# Shaping a helical minibinder against epoxyqueuosine reductase

The target is epoxyqueuosine reductase from Chloroflexota, possibly a single domain of it: MKRAKRGGYLRNVAVALGNSGEPAAVRVLQGALESDPEPLVRGHSAWALGKLGTAESRRALDSALYKEKDPQVLAEIQSAFKIR

The starting design is a minibinder of 67 residues: SKSEIKEQLEDAEDAAEFVRAILEPFQEDKAKASGESAKRLEKVINILKSELKDLNNIIDYLEKELQ

Predicted complex (target, then binder):
Amino acid sequence: MKRAKRGGYLRNVAVALGNSGEPAAVRVLQGALESDPEPLVRGHSAWALGKLGTAESRRALDSALYKEKDPQVLAEIQSAFKIR
Amino acid sequence: SKSEIKEQLEDAEDAAEFVRAILEPFQEDKAKASGESAKRLEKVINILKSELKDLNNIIDYLEKELQ
């Protein structure tokens, strides 16, 4: 339960990166989406990738769809394709 | 309670460790970059530094609460 607070702190990081508009942020968000142990962090990363909206960020989201098992993260990835 | 503060401190420290780990490669890449590429990397570096500073302030506060 309390481990979600790490994810809460890291949500702010993901939001700042997603709102930055910087394509350089895609690499770190992709790493978190692919490998962070917390579903909350993976979901925040998916949202931020959708916000950045680059071809590279769409490729990262697509790749994660094939690997991800958590239904909440899968829903977040699918929603991220719709962020303009 | 001190138990809750210790949990919050551990969580904040884990988050700060994550941010430091991703900041380091950006700083390395920026040191090799020039022009517009360096400017884009610097923007991301500054965002990460700002988030890390906020986390360190939270950690400092929580450590004082345990004293």

The site is mostly helical. It runs from the target's basic R3, K5 and R6, through Y9, L10, N12, V13, A16 and L17, to S20, a loop at G21 and E22, and a helix bearing P23, A24, A25 and V28. The binder meets it with two helices.

All structures and outcomes here are computed rather than measured, with effects judged by comparing predicted interfaces. Each variant is built on and compared with the reference, the best design so far. Mutations are always in the binder.

## Helix 1 and its neighbors on helix 2

The first variant, D11L with F26V, ranks far worse than the starting design. On helix 1, D11 lies against target K5 and Y9, whereas leucine keeps only K5. Farther along, the F26 ring covers target A24 and V28, but the smaller valine merely grazes V28. Both positions lose contact, so either could be responsible, and the starting design remains the reference.

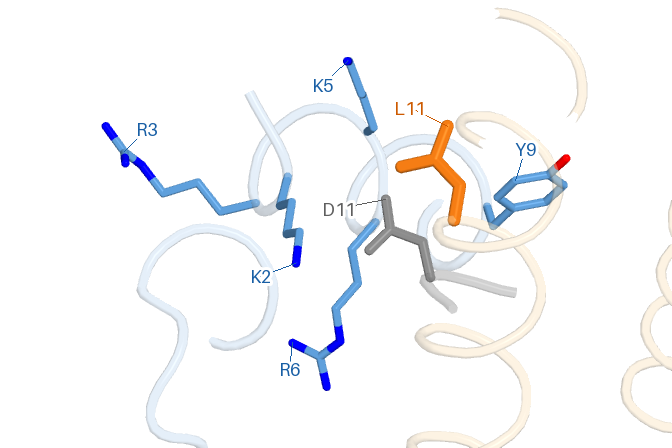
D11L near target K5, R6 and Y9, with the old side chain in gray, the new one in orange and target residues in blue. Only one of the repeated predictions is pictured each time, with dashes for its possible hydrogen bonds; the text goes by what most predictions agree on, which may be fewer bonds.

V19R with K43D gives a large predicted loss. V19 on helix 1 lightly touches target L10 and V13, and K43 on helix 2 brushes target E22. The variant cannot be placed reliably, so its contacts are unknown. A long, charged arginine may suit the nonpolar patch poorly, and aspartate could repel the nearby glutamate.

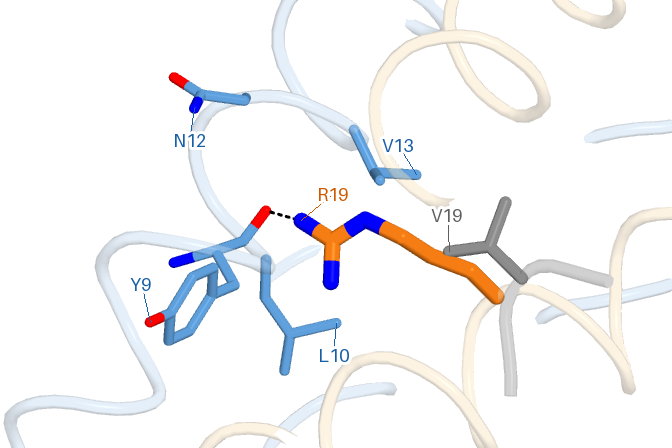
V19R beside target Y9, L10, N12 and V13.

Q8D with I47A ranks better and becomes the reference. Q8 on helix 1 only skims target K5 and Y9, while aspartate settles against K5 and forms a salt bridge, a pairing of opposite charges. On helix 2, alanine gives up most of the contact that I47 makes with target A16.

Elsewhere, binder F26 gains target L17 and A25, F18 reaches target A32, and V44 loses target A24 and A25. The salt bridge is an attractive explanation, but a smaller residue at 47 may also let the helices reseat, and the two effects cannot be separated.

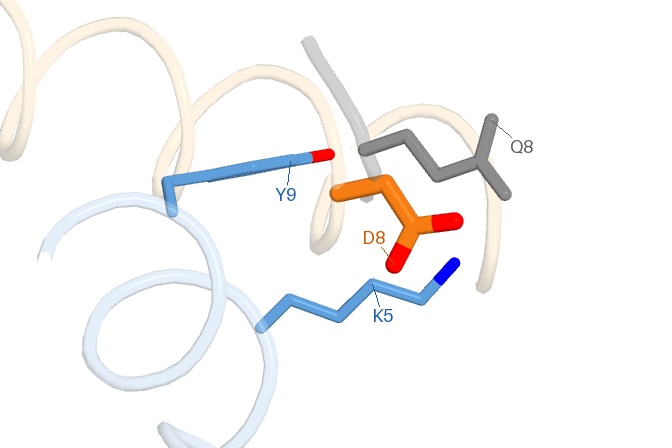
Q8D with target K5 and Y9.

D11L with E51D ranks far worse than this new reference. The leucine meets target K2 and R3 in place of the aspartate's K5 and R6. On helix 2, E51 rests on target N12 and V13, but the shorter aspartate makes only glancing contact with Y9 and V13. The whole binder shifts: A12 and A15 leave target Y9, and A15 also leaves L10. A new salt bridge from binder D14 to target R6 evidently does not compensate.

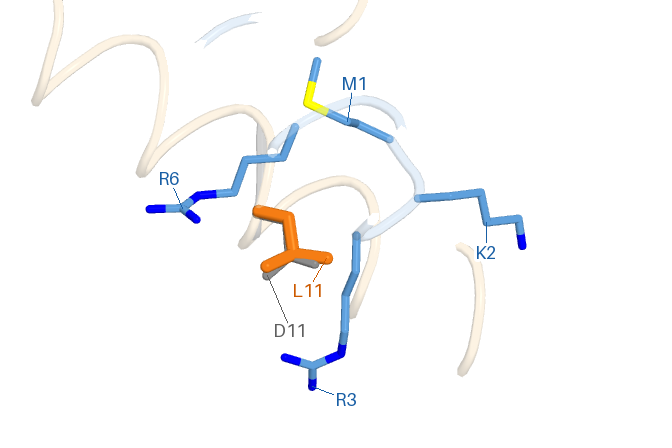
D11L near target M1, K2, R3 and R6, with the old binder laid onto the new pose.

Another large predicted loss follows from D14Y with L41N. In the reference, D14 on helix 1 sits at the fringe of target R6, and L41 on helix 2 leans on target E22. No dependable pose emerges for the variant. It removes an acid near a basic patch and makes a nonpolar helix residue polar, and either change might unsettle the complex.

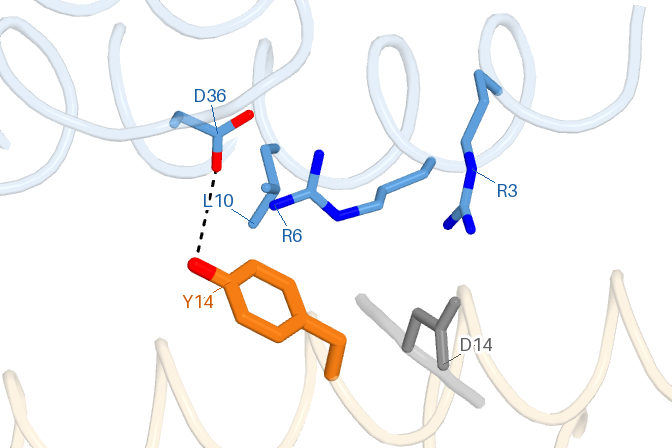
D14Y among target R3, R6, L10 and D36.

The variant carrying A15L and F26Y also ranks far worse. Both residues belong to helix 1, where A15 fits against target Y9 and L10, and F26 spans target L17, A24, A25 and V28. The variant's placement is too uncertain for its contacts to be read. Leucine may crowd a space suited to a methyl group, or tyrosine may bring its hydroxyl into nonpolar surroundings.

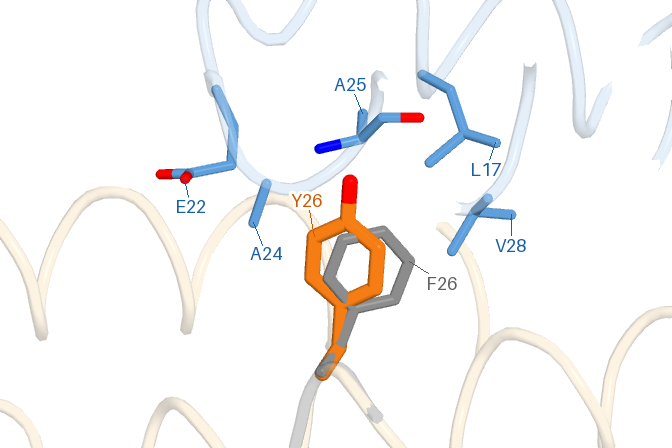
F26Y near target L17, A24, A25 and V28, with the variant laid onto the earlier design's pose.

## The basic patch and the E22 loop

E7I with R40V brings a large predicted loss. E7 on helix 1 has only a faint contact with target K2, and isoleucine has no consistent partner. R40 on helix 2 forms a salt bridge with target E22, whereas valine just brushes E22 and A24. Binder K43 takes over the pairing with E22, but F26 loses target L17 and A25, and F18 loses target A32. Arginine may therefore help position the binder as well as supply charge, though E7I could share the blame.

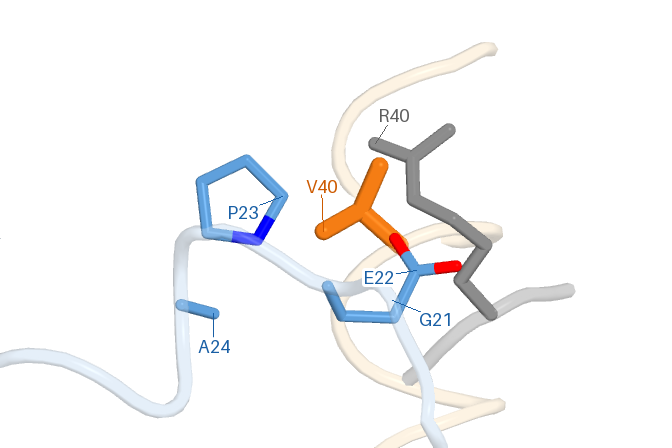
R40V beside target G21, E22, P23 and A24.

D11P with F26L ranks about the same as the reference, which is kept. Proline retains the contacts with target K5 and R6 and adds K2, while leucine at 26 keeps only target A24. On helix 2, V44 leaves target E22, but S37 gains a hydrogen bond to it, and R40 gains one to the backbone of target G21. These may offset the reduced packing at 26.

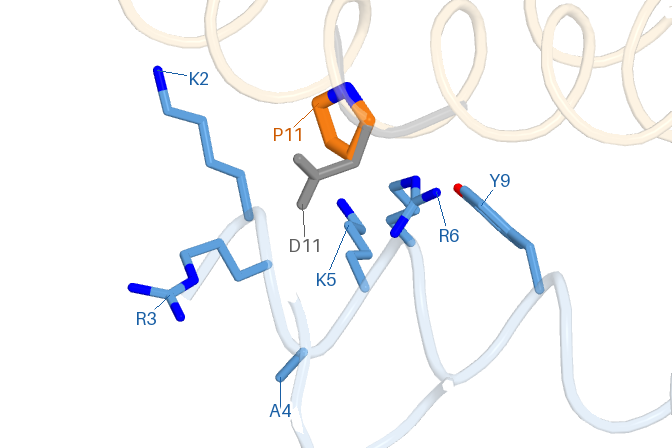
D11P with target K2, R3, K5, R6 and Y9.

Combining R40I and V44I, both on helix 2, ranks far worse. Isoleucine at 40 loses the salt bridge to target E22 and only grazes that residue and S20. At 44, contact moves from target E22 to L17 and S20, apparently reasonable company for a nonpolar side chain. Since R40V also belongs to a much poorer variant, the missing arginine is the likelier cause, though it is not isolated.

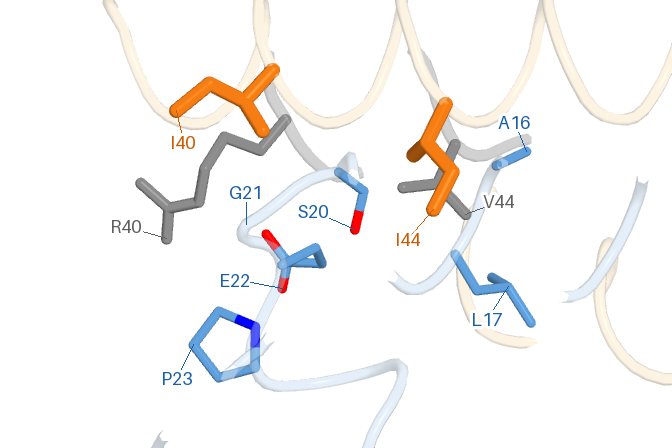
V44I and R40I along target A16, L17, S20, G21 and E22.

D11L with I58L likewise gives a large predicted loss. L11 contacts target Y9 instead of K5 and R6, while position 58 on helix 2 stays against Y9. Binder E7 gains a salt bridge to target K2, and F18 loses target A32. D11L has now appeared with three different partners, always with a far worse ranking. That casts suspicion on leucine here, although its contacts differ each time and offer no single explanation.

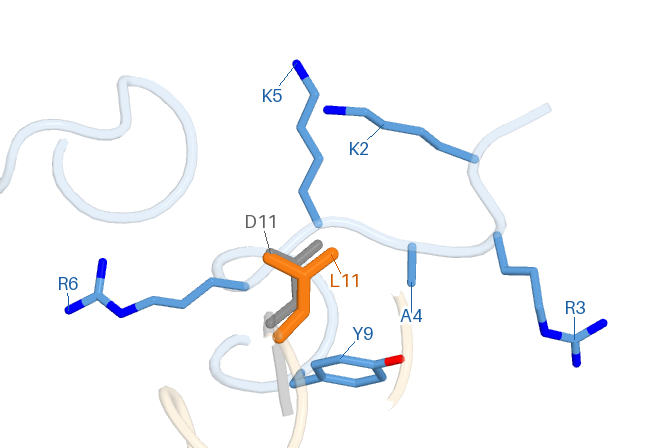
D11L with target K2, K5, R6 and Y9.

The ranking hardly moves for D8E with L55S, and the reference stands. Glutamate preserves the salt bridge to target K5, suggesting that either acid can serve at 8. On helix 2, serine abandons the contact L55 makes with target Y9. Meanwhile binder L48 gains target V13, R40 hydrogen-bonds to the backbone of target G21, and V44 leaves target E22. L55 seems dispensable in this setting, perhaps because other contacts compensate.

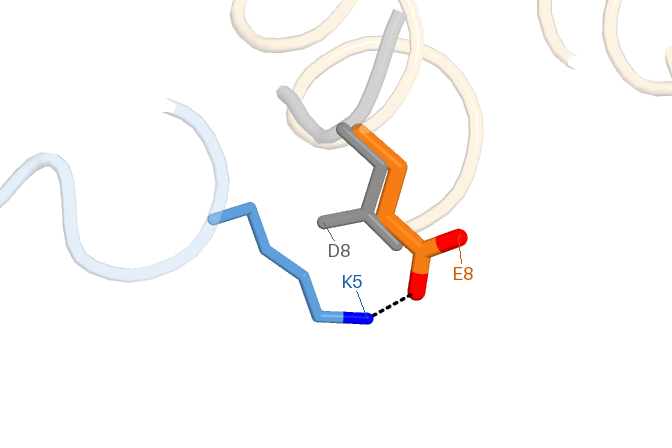
D8E beside target K5.

L41K on its own ranks worse. Lysine keeps the leucine's contact with target E22 and adds a salt bridge, while binder F26 and R40 also press against E22. These contacts do not explain the predicted loss. Leucine may support the binder's own helix packing, or a further positive charge may add little where R40 already pairs with the glutamate.

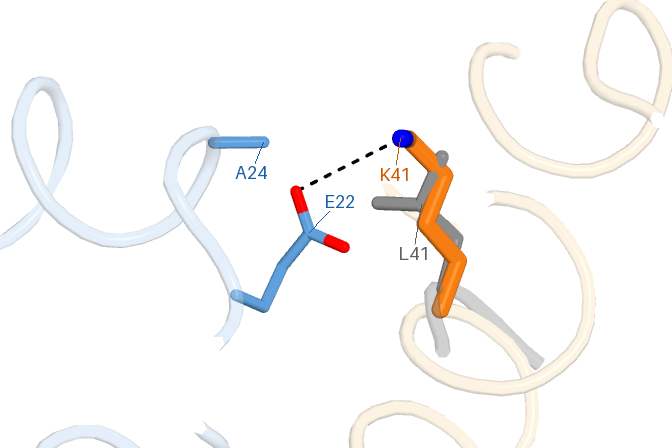
L41K near target E22 and A24.

## Around target A16 and the rim of the site

P25A with A47V produces neither a clear predicted gain nor a loss, so it is not carried forward. P25 on helix 1 skims target V28, and alanine makes no lasting contact. Valine at 47 restores packing against target A16. Binder V19 also gains target V13, D11 gains target R3, and V44 trades target E22 for S20. More bulk at 47 thus shows no net benefit in this pairing.

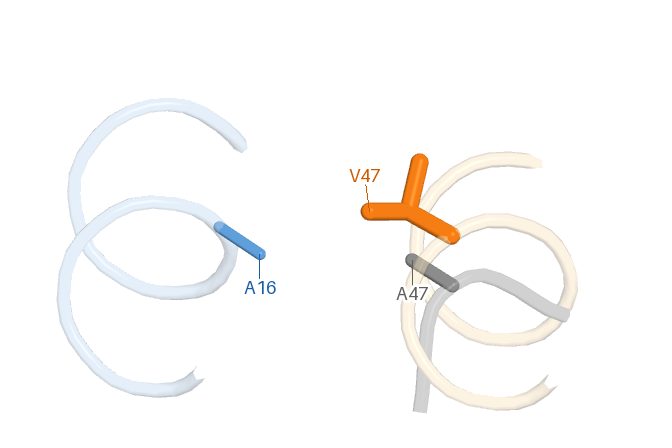
A47V beside target A16.

D14E leaves the ranking essentially unchanged, and the reference is retained. Both acids make only marginal contact with target R6. The extra methylene preserves the charge without finding a new partner, consistent with a rim position that accepts either length.

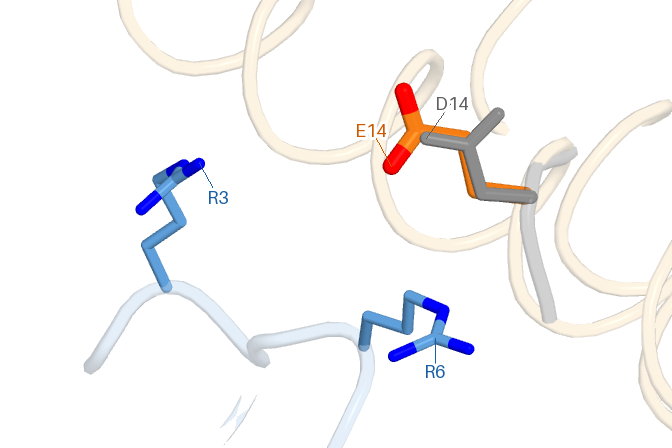
D14E near target R3 and R6.

V44L gives a predicted gain and becomes the reference. Valine at this helix 2 position lies against target E22, while leucine reaches target A16, L17 and S20. Binder V19 also closes onto target V13. As the only mutation, V44L earns the credit, probably because it covers a largely nonpolar surface instead of abutting an acid. Isoleucine also reaches L17 and S20 in the earlier variant, but it misses A16 and comes with R40I, so the two side chains cannot be compared directly.

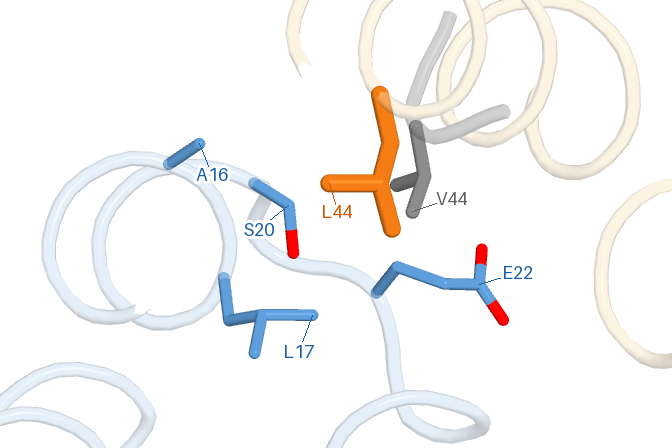
V44L with target A16, L17, S20 and E22.

E4Y ranks level with the updated reference and is set aside. Neither glutamate nor tyrosine holds a contact with the target from this position near the start of helix 1. An aromatic ring presumably offers little without a surface to cover.

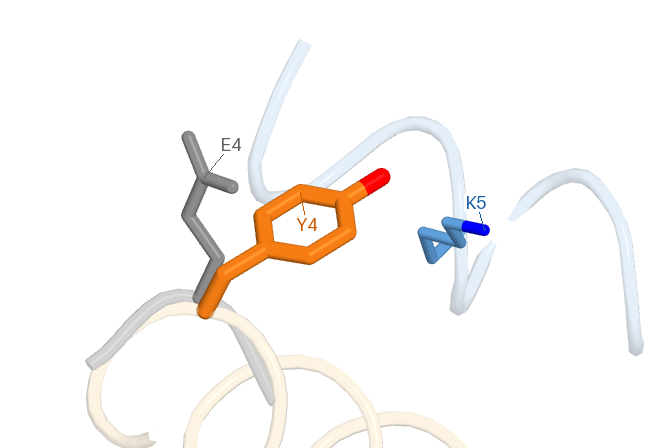
E4Y with target K5.

D11A also makes no appreciable difference to the ranking, so D11 stays. In the current reference, aspartate forms a salt bridge with target R3 and lies against K5 and R6. Alanine gives up the bridge, keeps K5 and R6, and adds target Y9, while binder E7 gains target K2. Charge therefore appears optional at 11. Since both alanine and proline appear tolerated, any difficulty with leucine more plausibly comes from its size or shape.

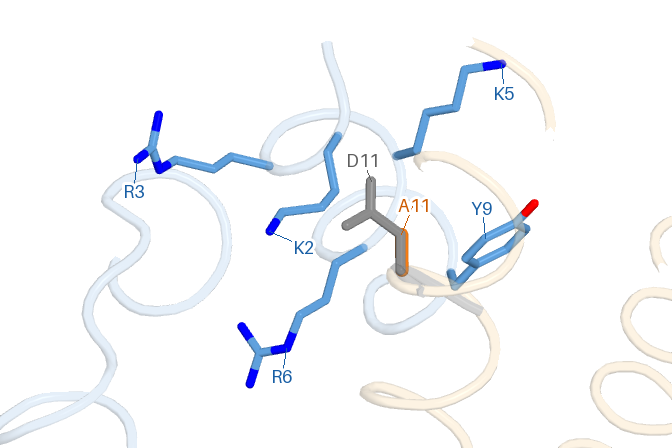
D11A with target R3, K5, R6 and Y9.

## The complete interface

The best design carries Q8D, V44L and I47A. It ranks far better than the starting design, and its interface is predicted with confidence.

Its sequence is: SKSEIKEDLEDAEDAAEFVRAILEPFQEDKAKASGESAKRLEKLINALKSELKDLNNIIDYLEKELQ

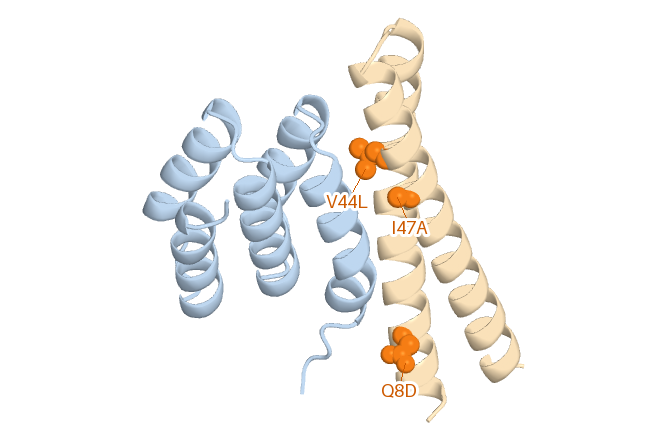
The whole final complex, with the target in pale blue, the binder in pale orange and side chains that differ from the start as orange spheres.

## What this target favors

The predictions favor a nonpolar center with complementary charges at its ends. On binder helix 1, small A12 and A15 fit against target Y9, with A15 and F18 covering target L10. V19 meets target V13, I22 meets target V28, and F26 spreads from target L17 to V28. On helix 2, leucine at 44 has the clearest individual support, covering target A16, L17 and S20. E51 lies along target N12 and V13, while L55 and I58 flank target Y9.

At one end, the favored binder offers an acid at 8 to target K5, with a compact residue at 11 and either acid at 14. At the other, R40 pairs with target E22 and hydrogen-bonds to the backbone of G21, beside a nonpolar L41. Alanine suffices at binder position 47.

The predictions argue directly against lysine at 41 and, through repeated paired mutations, against leucine at 11 and branched nonpolar replacements for R40. Added bulk at 15, charge at 19, tyrosine at 14 or 26, valine at 26 and a shorter acid at 51 also merit caution, though each appears only alongside another mutation.